Researcher: The target is a helix-turn-helix transcriptional regulator from Streptomyces, possibly just one domain of it.

Target sequence: MTTLSLMAPHVYALYREAADRRRPPVRLTLRELEVLRCVARGMTTPQIAEQLVVSRSTVRKHLENAFSRLGVSSRTAALARVFPEHDAP

Starting nanobody, numbered sequentially: DVQLQASGGGSVQAGGSLRLSCVASQNLAPSAELGWYRQVPGSQRERVALILNPILFYAGSVEGRFTISRDNAKNSIYLQMNNLKPEDSAVYYCRAADEREYWGQGTQVTVSS

Modeller: All structures and binding changes here are computed predictions, unconfirmed by measurement.

Researcher: The binder's Glu101, in CDR3, has no steady target contact. How does Glu101→Ala stack up against the starting design, our reference?

Modeller: Behind it in predicted binding. The mutant has no reliable pose, which the contacts don't explain.

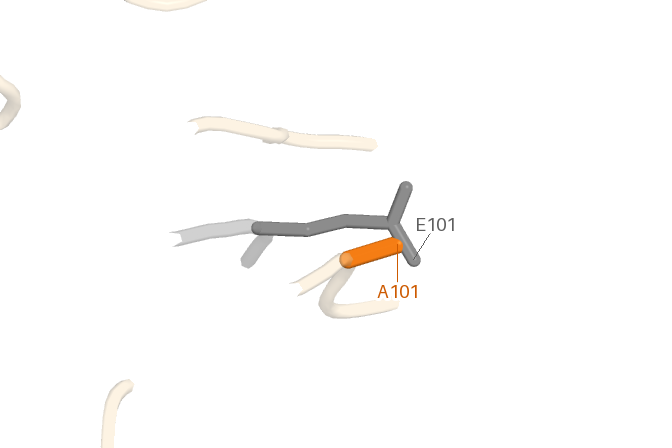
Glu101→Ala, with no target residue close enough to draw; close-ups show old side chains gray, new ones orange and target residues blue. Here and below, any dashes link polar atoms that lie close in one sampled model; the text counts only contacts that most of the models share.

Researcher: Tyr58, in CDR2, rests against the target's Arg27 and forms backbone hydrogen bonds with its Leu28 and Leu30. What happens with Tyr58→Arg?

Modeller: Predicted binding deteriorates, and the pose becomes uncertain. Arginine probably suits Arg27 poorly, offering a like charge in place of a flat ring.

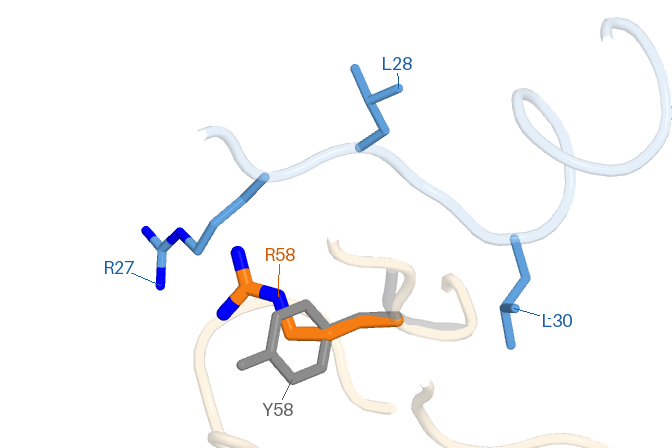
Tyr58→Arg overlaid on the reference pose, with target Arg27, Leu28 and Leu30.

Researcher: Phe57, also in CDR2, sits among the target's Leu28, Leu30 and Leu33. True or false: Phe57→Trp boosts affinity.

Modeller: False; predicted affinity goes down, with no dependable pose. The leucine patch may lack room for a larger ring.

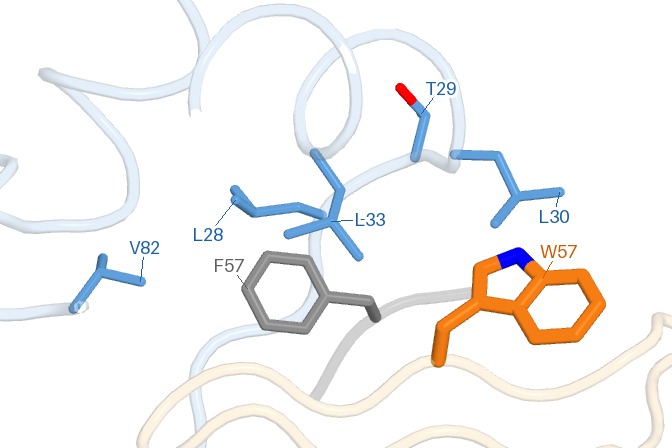
Phe57→Trp, with target Leu28, Leu30 and Leu33.

Researcher: Glu33, in CDR1, forms a salt bridge with the target's Arg37. How does Glu33→Ile compare when paired with Phe57→Lys at the leucine patch?

Modeller: It is predicted to trail the reference and finds no convincing pose. Removing the bridge or putting a charge among leucines could each be responsible.

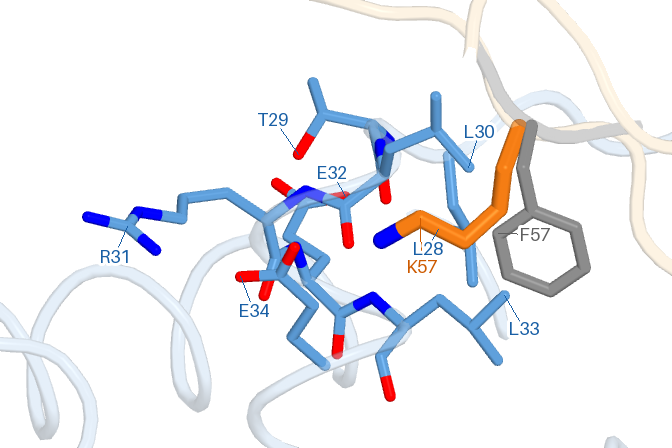
Phe57→Lys overlaid on the reference pose, with target Leu28, Leu30 and Leu33.

Researcher: Leu52, in CDR2, touches the target's Leu33. What does Leu52→Phe do?

Modeller: Modelled binding weakens, and the placement is unreliable. A rigid ring may fit here less easily than a flexible chain.

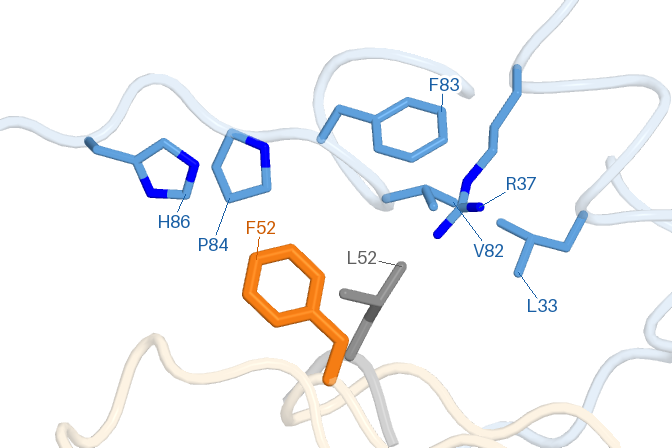
Leu52→Phe overlaid on the reference pose, with target Leu33, Arg37, Val82 and Phe83.

Researcher: Leu56, in CDR2, touches the target's Pro25 and pairs backbone to backbone with its Val26 and Leu28. Would Leu56→Met raise affinity?

Modeller: No; predicted affinity stays about level, so leucine remains. Methionine keeps those contacts, probably because it is similarly hydrophobic and leaves the backbone free to pair.

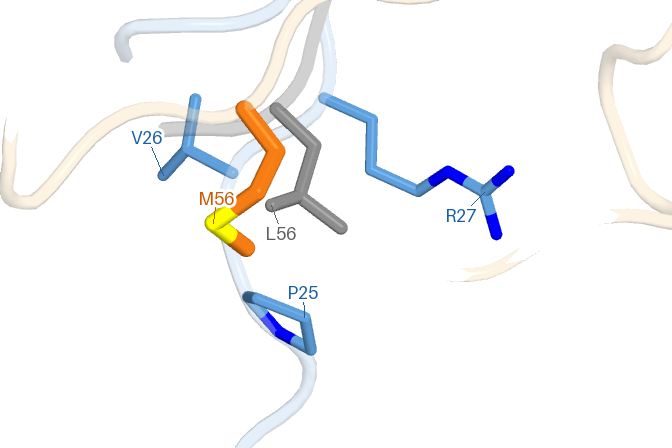
Leu56→Met, with target Pro25, Val26 and Arg27.

Researcher: Ile55, in CDR2, nestles against the target's Val26, Leu28 and Val82. Where does Ile55→Arg stand against the reference?

Modeller: Behind it in the prediction, with no settled pose. Burying a charge among those nonpolar side chains is likely costly.

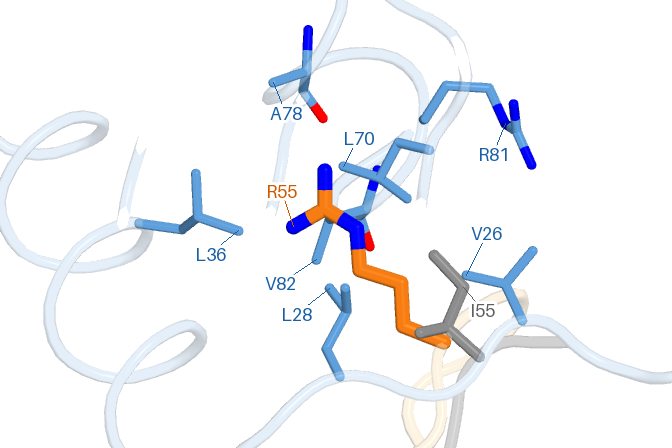
Ile55→Arg overlaid on the reference pose, with target Val26, Leu28 and Val82.

Researcher: Leu50, in CDR2, contacts the target's Leu30, part of the patch under Phe57. What happens with Leu50→Val plus Phe57→Tyr?

Modeller: Binding is expected to worsen, and the pose is in doubt. Valine may fall short of Leu30, or tyrosine's hydroxyl may suit the patch badly; the pair can't separate these.

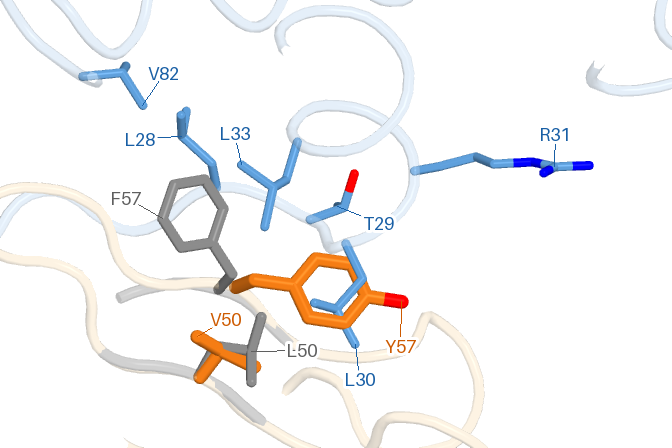
Leu50→Val and Phe57→Tyr overlaid on the reference pose, with target Leu28, Leu30 and Leu33.

Researcher: True or false: affinity rises with Leu56→Ile, beside the target's Pro25, together with Phe57→Tyr on its leucines.

Modeller: False; computed affinity falls, without a trustworthy pose. Both tyrosine mutants lose, which casts suspicion on the hydroxyl, but each carries another edit.

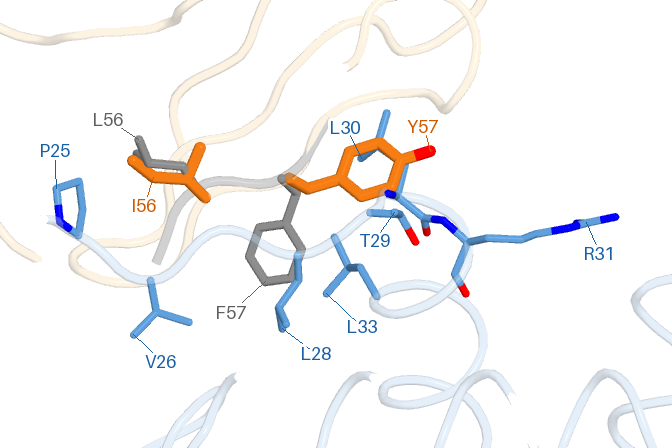
Leu56→Ile and Phe57→Tyr overlaid on the reference pose, with target Pro25, Val26, Leu28, Leu30 and Leu33.

Researcher: How does Glu33→Asn alone compare, at the salt bridge to the target's Arg37?

Modeller: It falls behind in predicted binding and has no clear pose. Asparagine is shorter and neutral, suggesting that Arg37 needs glutamate's charge, its reach or both.

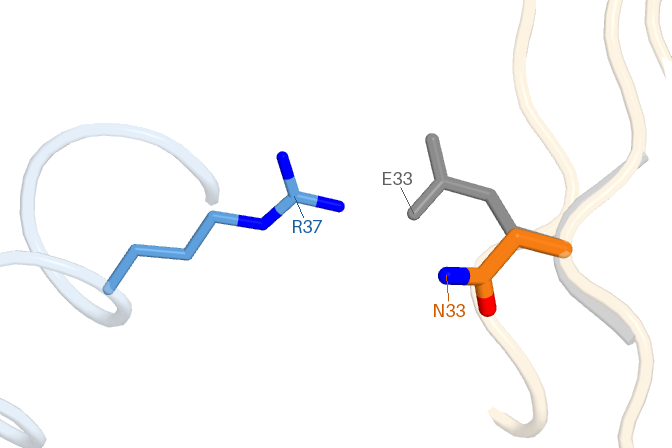
Glu33→Asn overlaid on the reference pose, with target Arg37.

Researcher: Ala29, in CDR1, has no steady contact, while Leu52 touches the target's Leu33. What happens with Ala29→Leu and Leu52→Arg?

Modeller: Predicted binding improves, and this mutant becomes the reference. Leu29 makes no steady contact either. Arg52 hydrogen-bonds to the backbone of the target's Val82 and lies against its Phe83. That may outweigh sitting near the positive Arg37, though the gain belongs to the pair.

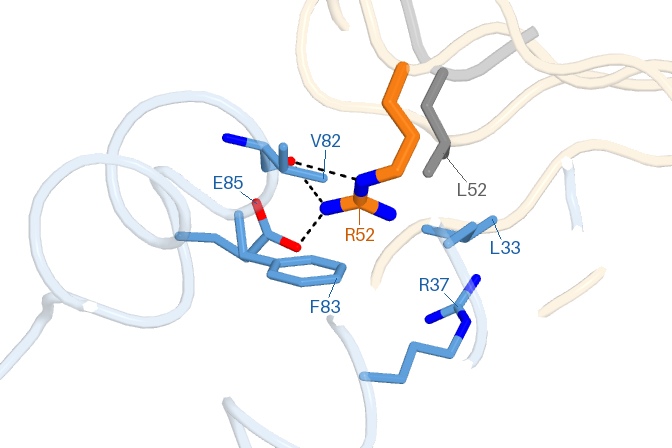
Leu52→Arg, with target Leu33, Arg37, Val82 and Phe83.

Researcher: Pro54, in CDR2, only grazes the target's Pro25 and Val26. Would Pro54→Gly boost affinity?

Modeller: Yes, predicted affinity goes up, and the edit joins the reference. Glycine grazes the same residues, but the binder's Asn53 gains a hydrogen bond to the backbone of the target's Arg81 and contact with its Pro84. Removing proline's constraint probably lets the loop settle closer.

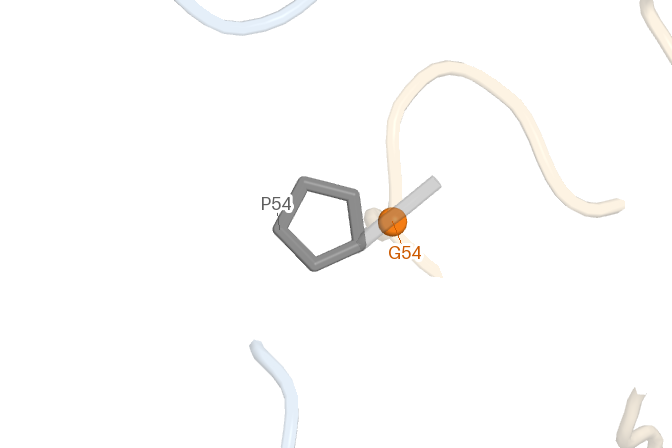
Pro54→Gly, with no target residue close enough to draw.

Researcher: Leu56 now touches the target's Arg27 as well as Pro25. How does Leu56→Ile alone stack up?

Modeller: Far behind the reference in the prediction. Backbone pairing survives, but the Arg27 contact goes, and the binder's Asn53 switches its hydrogen bond from the target's Arg81 to Val82. Unlike leucine and methionine, isoleucine branches right beside the backbone, which may nudge the loop out of place.

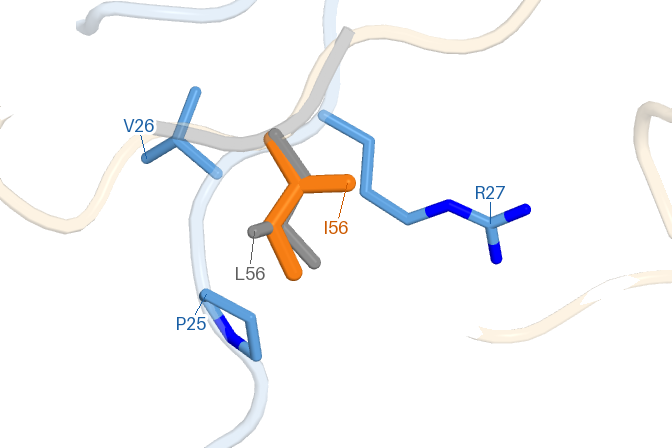
Leu56→Ile, with target Pro25, Val26 and Arg27.

Researcher: Glu33 bridges to the target's Arg37, and Phe57 covers its leucines and Thr29. What happens with Glu33→Asp and Phe57→Val?

Modeller: Predicted binding deteriorates sharply, and the pose shifts. Asp33 has no steady contact, and the binder's framework Arg47 loses a salt bridge to the target's Glu34. Val57 touches the same residues as before. Aspartate may be too short and valine too small, but their shares are unclear.

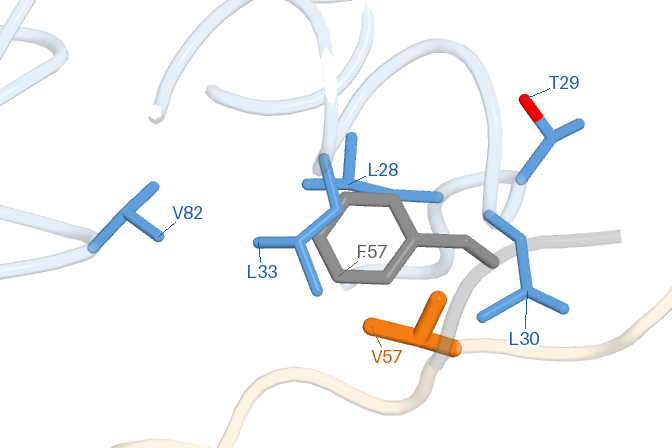
Phe57→Val, with target Leu28, Thr29, Leu30 and Leu33.

Researcher: True or false: Tyr58→Trp, against the target's Arg27, increases affinity.

Modeller: False; modelled affinity drops. Tryptophan keeps the Arg27 contact and backbone hydrogen bonds, so the contacts offer no explanation. Having a ring is apparently not enough.

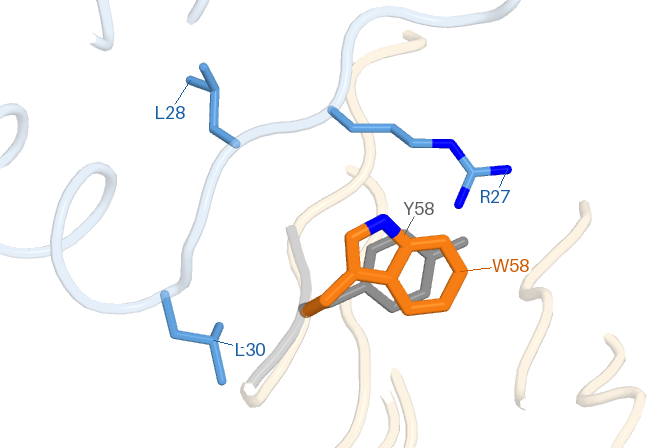
Tyr58→Trp, with target Arg27, Leu28 and Leu30.

Researcher: Pro30, in the binder's CDR1, has no steady target contact. How does Pro30→Arg compare?

Modeller: It comes out ahead in predicted binding and becomes the reference. Arginine has no steady contact either, so any effect is presumably indirect, perhaps through loop shape.

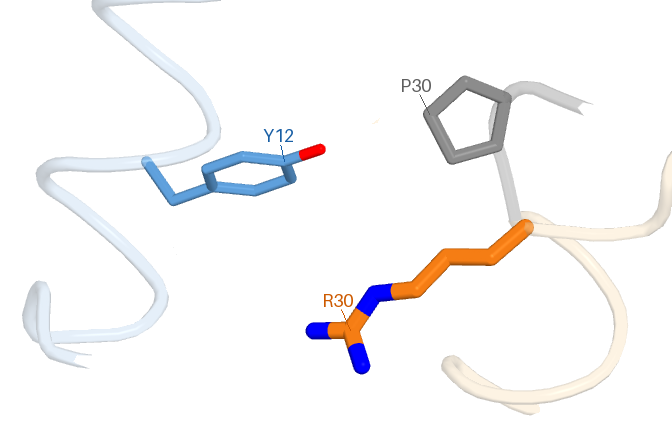
Pro30→Arg, with the earlier binder overlaid on the new pose and target Tyr12 drawn.

Researcher: Arg52 bonds to the backbone of the target's Val82 and touches its Phe83, near Arg37. What happens with Arg52→Tyr?

Modeller: Computed binding gets much worse. Tyrosine keeps the Phe83 contact but loses the hydrogen bond. The binder's Asn53 swaps from the target's Arg81 to Val82, and Ile55 loses contact with the target's Leu70. As with phenylalanine, a ring seems to fit poorly here, whereas arginine's flexible chain reaches the backbone.

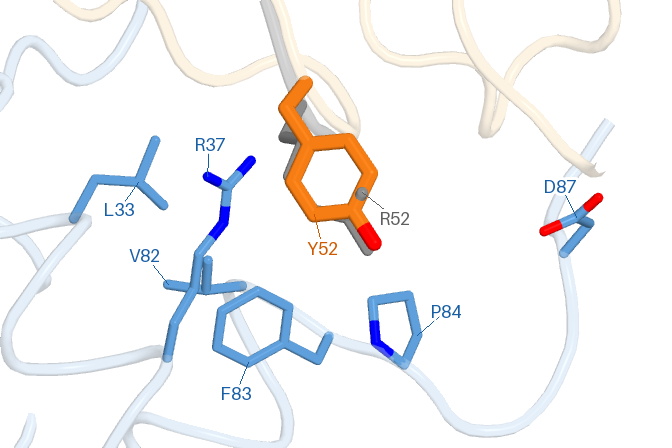
Arg52→Tyr, with target Arg37, Val82 and Phe83.

Researcher: Ser31 and Ala32, in CDR1, have no steady contacts. Would Ser31→Phe with Ala32→Ser lift affinity?

Modeller: No; expected affinity stays roughly level, and neither edit is kept. Phe31 finds no steady partner and Ser32 only brushes the target's Glu85, so the interface probably changes little.

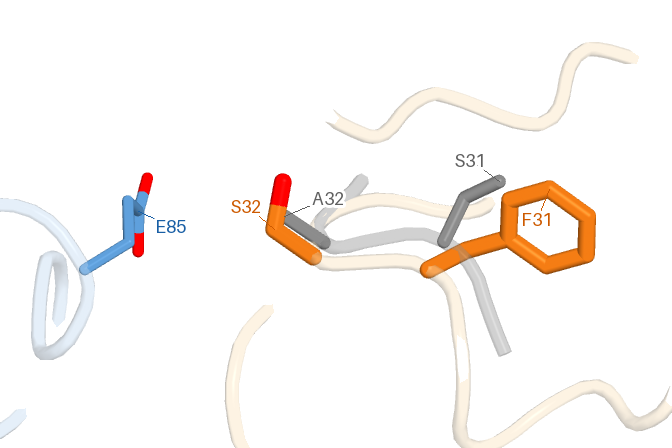
Ser31→Phe and Ala32→Ser, with target Glu85.

Researcher: Which design is best overall?

Modeller: The one carrying Ala29→Leu, Pro30→Arg, Leu52→Arg and Pro54→Gly. It is predicted to bind far better than the start, with a confidently modelled interface.

Its sequence is: DVQLQASGGGSVQAGGSLRLSCVASQNLLRSAELGWYRQVPGSQRERVALIRNGILFYAGSVEGRFTISRDNAKNSIYLQMNNLKPEDSAVYYCRAADEREYWGQGTQVTVSS

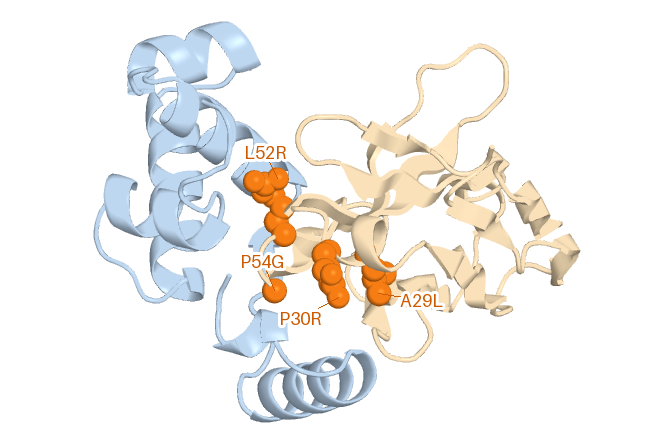
The whole final complex, with the target pale blue, the binder pale orange and side chains that differ from the start as orange spheres.

Researcher: What does this target want from a binder?

Modeller: The predictions favor an interface carried mainly by CDR2, with binder positions 56 and 58 pairing backbones along the target's strand around Leu28. They favor leucine or methionine at 56 and tyrosine at 58, beside the target's Arg27. Hydrophobic Ile55 and Phe57 cover the nonpolar surface formed by the target's Val26, Leu28, Leu30, Leu33 and Val82, with the binder's Leu50 and Arg47 also meeting Leu30.

Around that core, they favor Glu33 reaching the target's Arg37, and Arg52 and Asn53 bonding to the target's backbone at Val82 and Arg81. Glycine at binder position 54 and arginine at 30 both do better than proline, apparently indirectly.

They disfavor rings at 52, a positive charge at 55, isoleucine at 56, tryptophan at 57 or 58, arginine at 58, and shortening or neutralizing Glu33. Even Glu101, with no steady target contact, is predicted to be better kept than trimmed to alanine.